# Nanobody mutations against the ribonuclease P protein component

The target is the ribonuclease P protein component from the Terrabacteria group.

Target sequence: MKKENRLKKNLEIASIVNKRKRVVNNNYIIYYQKSETGKLRIAVSVSKKYGHAFERNKAKRRVRNIMREYVGTIKNYDLVIVVKNVAKEKEYNELKKEIQFLIKIILNKEDGGKNEKQKNS

Starting nanobody, numbered sequentially along the chain: QVQLVESGGGLVQPGGSLRLSCAASGFTFSDNAMNWYRQVPGQGLEWVTSIETDGSTYYADSVKGRFTVSRDNPKSTVSLQMNSLKPEDTGVYYCMALILDSEEPQHWGQGTQVTVSS

Predicted complex (target, then binder):
Amino acid sequence: MKKENRLKKNLEIASIVNKRKRVVNNNYIIYYQKSETGKLRIAVSVSKKYGHAFERNKAKRRVRNIMREYVGTIKNYDLVIVVKNVAKEKEYNELKKEIQFLIKIILNKEDGGKNEKQKNS
Amino acid sequence: QVQLVESGGGLVQPGGSLRLSCAASGFTFSDNAMNWYRQVPGQGLEWVTSIETDGSTYYADSVKGRFTVSRDNPKSTVSLQMNSLKPEDTGVYYCMALILDSEEPQHWGQGTQVTVSS
Repeated sequence: MKKENRLKKNLEIASIVNKRKRVVNNNYIIYYQKSETGKLRIAVSVSKKYGHAFERNKAKRRVRNIMREYVGTIKNYDLVIVVKNVAKEKEYNELKKEIQFLIKIILNKEDGGKNEKQKNS
Repeated sequence: QVQLVESGGGLVQPGGSLRLSCAASGFTFSDNAMNWYRQVPGQGLEWVTSIETDGSTYYADSVKGRFTVSRDNPKSTVSLQMNSLKPEDTGVYYCMALILDSEEPQHWGQGTQVTVSS
């Protein structure tokens, strides 16, 4: 994932988390906010209780790899993705489907499912 | 365990000054930005000021020029110097740290009361 797609400034991340707009499932919490950067930007949080440093870094890389497919197709979003400890024992494809599902929910909430006038159900 | 403990609140007359302090422990203080928020009576929680790891500071418009945030990394403390206080500055002031190595990334102190009244 390119540097331009990484949300790095702690104050920007704090602003997103503090507004408390989020979606949740068994393995992830995703805080989200619309932005005007023209890009998808993400930060990943993994608890020290998740495991050793190499395990936490692996968890971050898996999330970034899953999110790579969205970099060219989702714009103007800042996401903070929190990895729950239970995700450690899950297979990559299961985790991918769970993140994809949460992203779909976020897009529906912010785009309103393209209001009734568009009839895109 | 992450702990944030605010101190220095009190009762002060309009135009007066207070200095708040936040003692931090349980995380690498120098790697994290520190934030001050306040709960004003009859209003929600509002952002007041922040200080980044490199010392850069940011202020809400309502406090610019009157408040100064600073940090002391060796002591793991962040301070808020509040000058020219107004009645509308009355509220509970909270220190907050966002730490991306937790399932609950926001960490809040207990707050310290600031009352500005004649």

All structures and outcomes here come from a predictive model rather than from measurement, and real binding may differ.

## P105->N

With P105->N in CDR3, the nanobody is expected to be a weaker binder than the starting design. Neither version can be placed reliably on the target, so contacts cannot explain the difference. The starting design remains the parent sequence.

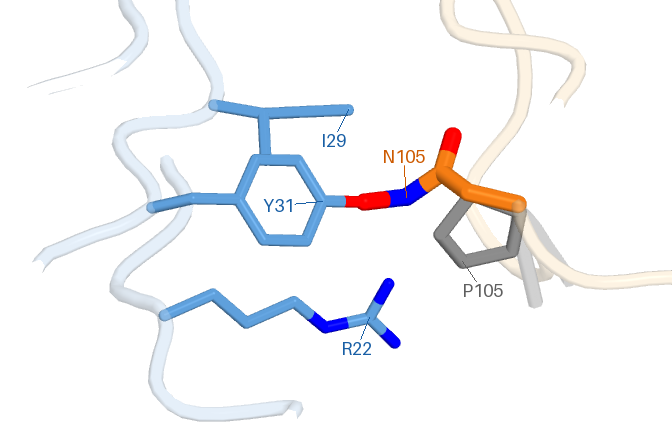
P105->N near target R22, I29 and Y31, with the old binder laid onto the new pose (old side chain gray, new one orange, target residues blue). In every panel, a dashed line is a polar contact in that particular model; the text follows the consensus of the predictions, so the two can differ.

## A33->G

A33->G in CDR1 makes the modelled interaction much stronger, and this design becomes the parent sequence. The nanobody now adopts a well-defined position, with its G33 just grazing target N10. Since glycine adds so little contact, the benefit may come from removing an obstructing methyl group or freeing the backbone.

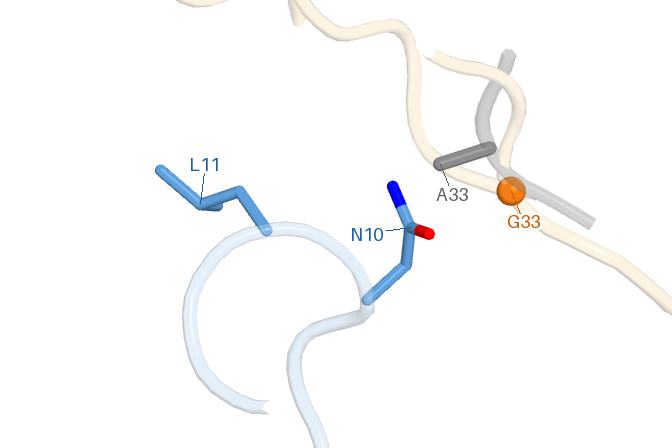
A33->G beside target N10 and L11.

## L100->V

Shortening a CDR3 side chain through L100->V is expected to give a far weaker binder. In the parent sequence, L100 rests against target I13 and S45, while its backbone hydrogen-bonds to target S45 and V46. With valine, the binding mode becomes uncertain, perhaps because this shorter, beta-branched residue cannot fill the same space.

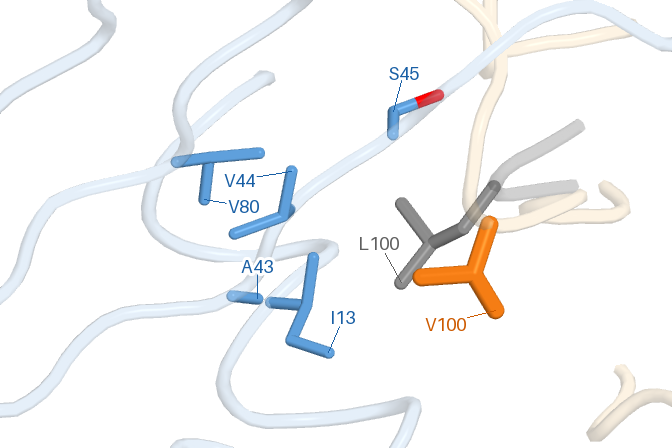
L100->V laid onto the parent's pose, near target I13, V44 and S45.

## G33->E + Q106->F

The modelled interaction gets much weaker with G33->E + Q106->F, and no reliable placement remains. Glutamate may crowd target N10, while phenylalanine cannot make the side-chain hydrogen bond that CDR3 residue Q106 offers the backbone of target V17. Either mutation, or both, could be responsible.

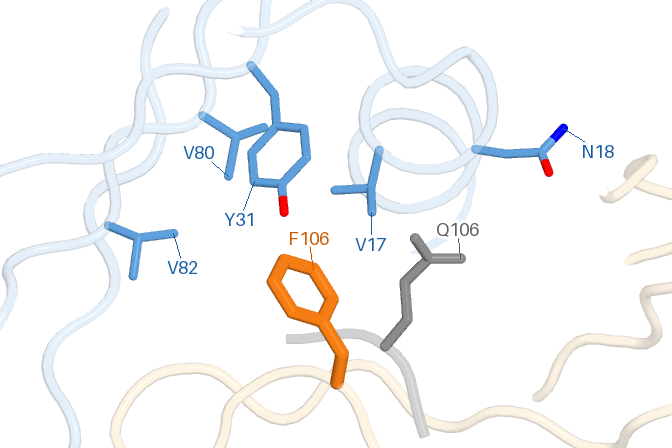
Q106->F near target V17, N18 and Y31.

## L98->V + E103->H

The CDR3 pair L98->V + E103->H is expected to give a stronger binder, and both mutations are carried forward. Binder V98 keeps the hydrophobic contacts with target I13 and A14 but no longer reaches V17. Like the glutamate before it, H103 meets target K84 and the N85 backbone. It adds packing against target S47, V82 and N85, with further hydrogen bonds to N85 and the V83 backbone.

Elsewhere, binder P105 settles against target Y31, and binder W47 leaves target L11. Histidine's wider contacts offer a plausible explanation, but the two mutations are not tested separately.

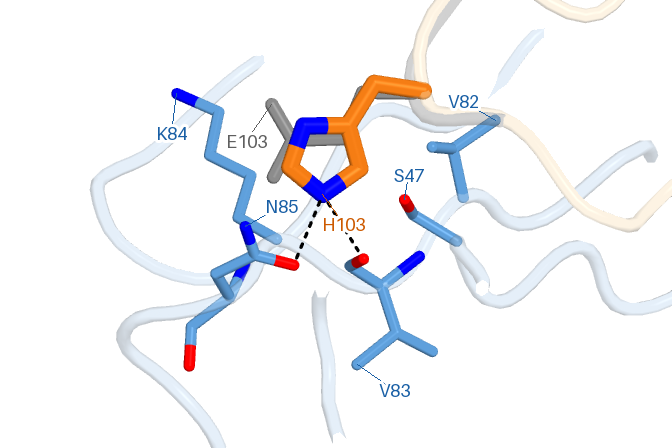
E103->H among target S47, V82, V83, K84 and N85.

## D101->W

D101->W in CDR3 sharply weakens the modelled interaction. The parent's aspartate engages target K48 through packing, a salt bridge and a hydrogen bond between backbones. The tryptophan design has no dependable placement, which could reflect either the lost charge or the added bulk.

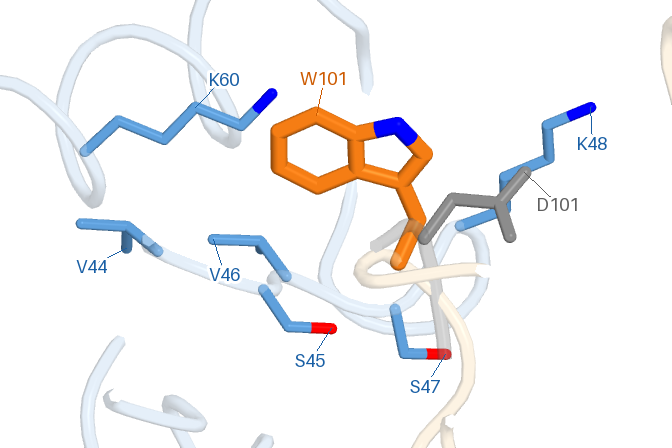
D101->W laid onto the parent's pose, near target S47, K48 and K60.

## N32->Q + D101->T

After N32->Q + D101->T, the modelled interaction is essentially unchanged, and the parent sequence is retained. Neither residue at CDR1 position 32 contacts the target consistently. Binder T101 loses the salt bridge to target K48 but keeps the packing and backbone bond, while binder H103 loses its hydrogen bonds to target N85. Unless Q32 compensates, the charge at 101 appears dispensable.

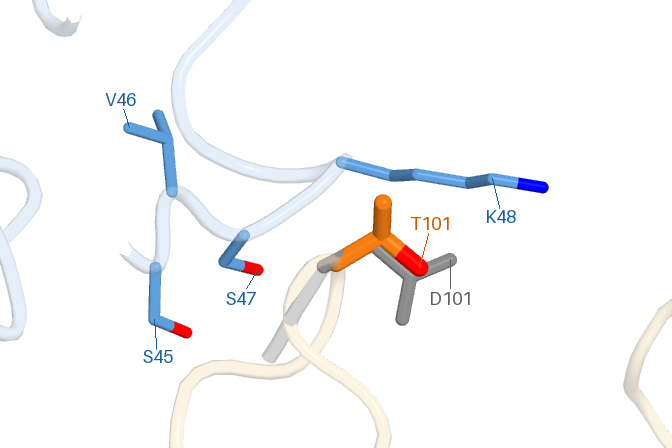
D101->T beside target S45 to K48.

## L100->F

A much weaker binder is expected from L100->F. Phenylalanine still lies against target I13 and S45, but its backbone no longer bonds to S45 or V46. Binder D101 also loses its packing and backbone bond with target K48, and binder V98 leaves target I13. The ring seems to push the loop out of register, which a new salt bridge from binder D31 to target K48 does not offset.

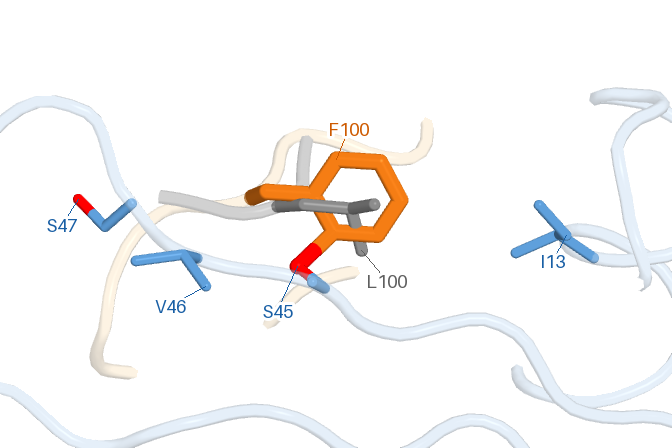
L100->F near target I13, S45 and V46, with the old binder laid onto the new pose.

## Y58->K + D101->F

Together, Y58->K + D101->F make the modelled interaction far weaker and leave the nanobody's position unresolved. The mutations replace a CDR2 tyrosine that covers target L11 and put a bulky ring in place of the aspartate facing target K48. This design alone cannot separate their effects.

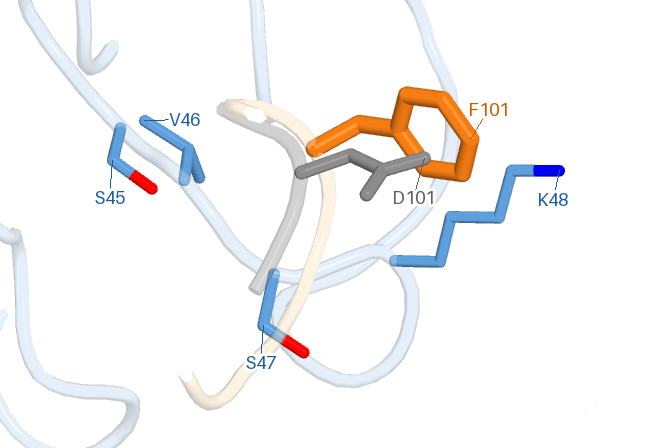
D101->F near target S45 to K48.

## Y58->K

On its own, Y58->K is expected to give a weaker binder. Lysine still touches target L11, now joined by binder W47 and S50, but a flexible, charged side chain probably covers leucine less well than an aromatic ring. The loss is smaller than in the double mutant, suggesting that F101 adds its own penalty.

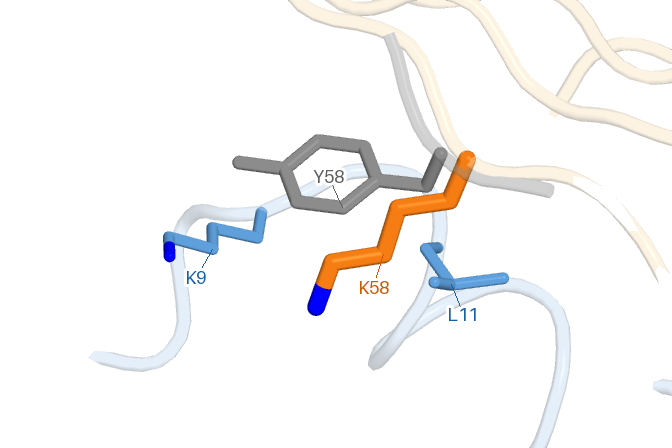
Y58->K beside target K9 and L11.

## S102->D

The modelled interaction gets weaker with S102->D in CDR3. The backbone hydrogen bond to target S45 survives and binder S50 gains contact with target L11, but binder P105 comes away from target Y31. Aspartate may disturb the neighbouring loop, though its own contacts reveal no cause.

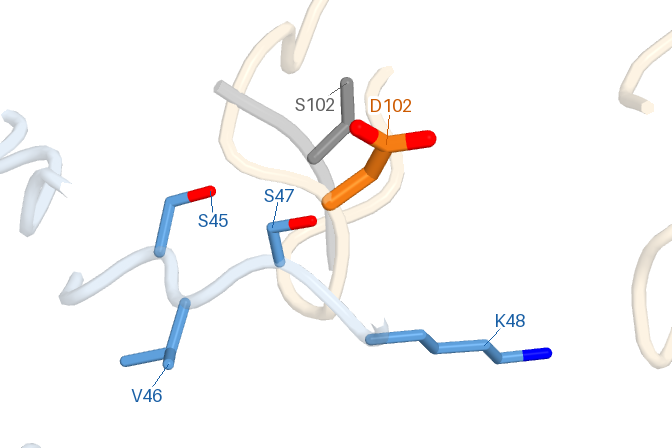
S102->D alongside target S45 to K48.

## D101->Y

The design carrying D101->Y is expected to be a far weaker binder. Tyrosine lies against target S47 and K48 but forfeits the salt bridge and backbone bond to K48. Further along, binder S102 and H103 lose hydrogen bonds to target S45 and N85, respectively, and binder P105 leaves target V82. Although binder V98 reaches target V17, aromatic bulk at 101 apparently dislodges much of the loop.

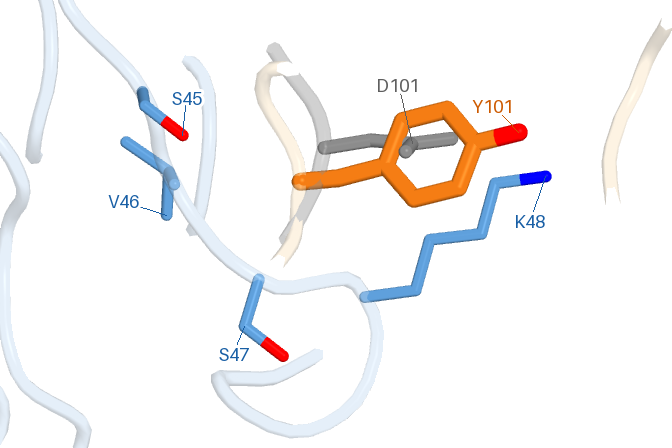
D101->Y next to target S45 to K48.

## N35->T

N35->T in CDR1 weakens the modelled interaction. Asparagine hydrogen-bonds to target N10, whereas threonine only brushes N10 and A14, probably because its polar group has a shorter reach. New contacts from binder W47 and S50 to target L11 do not make up the difference.

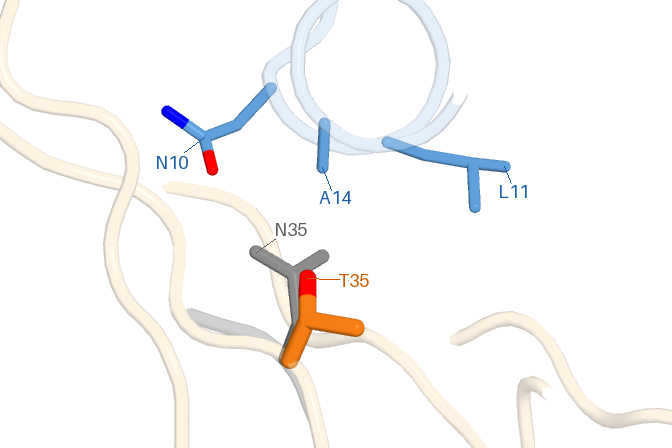
N35->T near target N10, L11 and A14.

## D101->S

With D101->S, the nanobody is expected to be a stronger binder, and the mutation joins the parent sequence. Serine preserves the packing and backbone bond with target K48. The salt bridge disappears, as do binder H103's packing against target K84 and hydrogen bonds to N85. These losses do not explain the gain, but the series at 101 suggests that small size and backbone pairing matter more than charge.

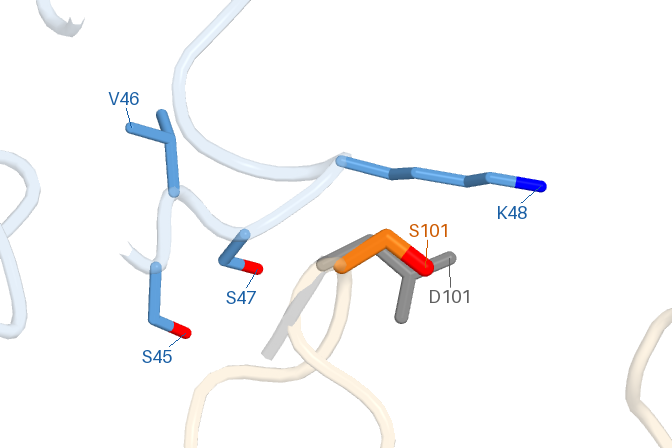
D101->S beside target S45 to K48.

## Q106->N

The modelled interaction becomes much weaker with Q106->N. Asparagine still touches target V17 but hydrogen-bonds to target N18 instead of the V17 backbone. Binder Y37 and P105 lose their packing against target N18 and V82, respectively, while binder Y58 gains target K9. Glutamine's extra methylene probably lets its amide reach the backbone.

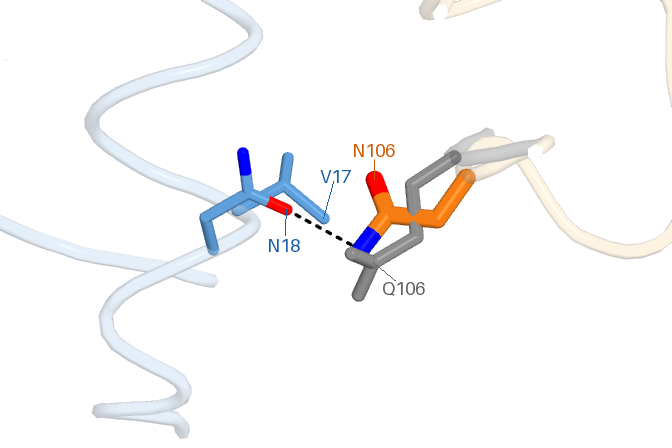
Q106->N beside target V17 and N18.

## E104->P

E104->P in CDR3 strengthens the modelled interaction and enters the parent sequence. Glutamate only skims target Y31, and proline has no persistent contact. However, neighbouring binder H103 gains hydrogen bonds to target S45 and packing against V46, while binder Y37 loses packing against target N18. Proline may act indirectly, restricting the loop to a shape that presents histidine to the target strand.

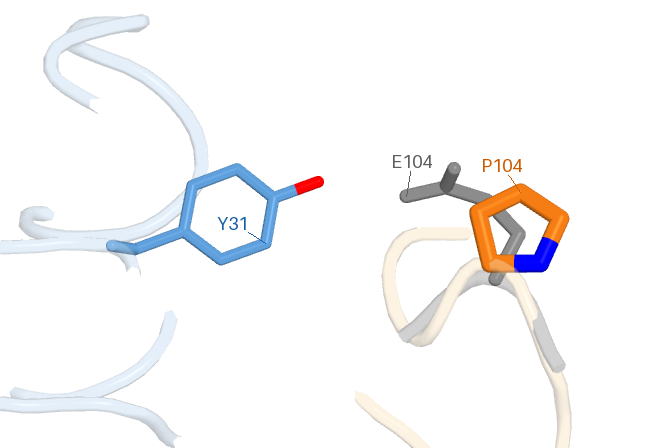
E104->P near target Y31.

## P105->A

P105->A is expected to yield a much weaker binder. Proline lightly touches target V17, S45 and V82, whereas alanine makes no lasting contact. Binder H103 loses its hydrogen bonds to target S45 and its packing against V46, although binder Y58 and V98 gain contacts with target K9 and N10. This proline, too, probably matters mainly for loop shape.

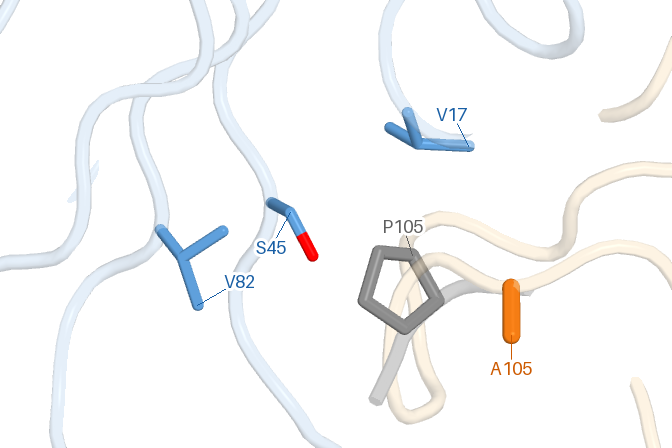
P105->A among target V17, S45 and V82.

## L100->Q

With L100->Q, the modelled interaction gets far weaker. Glutamine keeps the backbone bonds to target S45 and V46 but loses target I13, and binder H103 gives up its bonds to target S45 and packing against V46. Added contacts with target N10 and L11 do not compensate. A polar amide seems poorly suited to this hydrophobic site.

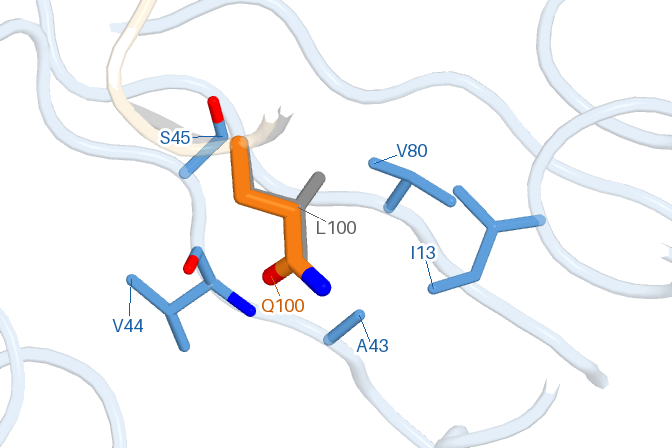
L100->Q near target I13, V44 and S45.

## A33->G + L98->V + D101->S + E103->H + E104->P

The best design overall combines these five mutations. It is expected to be a much stronger binder than the starting nanobody, and its interface is predicted with confidence.

Final sequence: QVQLVESGGGLVQPGGSLRLSCAASGFTFSDNGMNWYRQVPGQGLEWVTSIETDGSTYYADSVKGRFTVSRDNPKSTVSLQMNSLKPEDTGVYYCMAVILSSHPPQHWGQGTQVTVSS

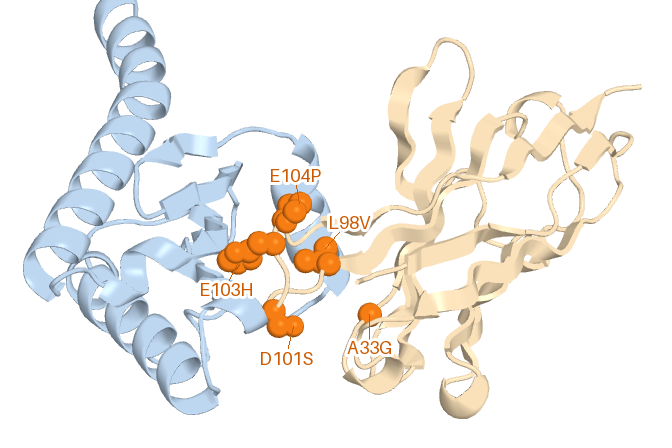
The final complex, with the target pale blue, the binder pale orange and side chains that differ from the start as orange spheres.

The predictions favor a CDR3 whose backbone pairs with target V46 and K48. This is best served by leucine at binder position 100, against target I13, and a small residue such as serine at 101. Binder H103 hydrogen-bonds to target S45 and S47, apparently supported by prolines at 104 and 105.

Along the target helix, the predictions favor glycine at binder position 33 and amides of suitable length, with N35 reaching target N10 and Q106 the target V17 backbone. Binder W47 and Y58 give target L11 aromatic cover, binder M96 and V98 meet target A14, and binder E52 bonds to the backbone of target N10 and L11. Framework residues Y37 and W108 engage target N18.

The binder changes to avoid, on these predictions, are aromatic residues at 101, shorter, bulkier or polar replacements for L100, aspartate at 102, lysine at 58, shorter side chains at 35 or 106, and removal of P105.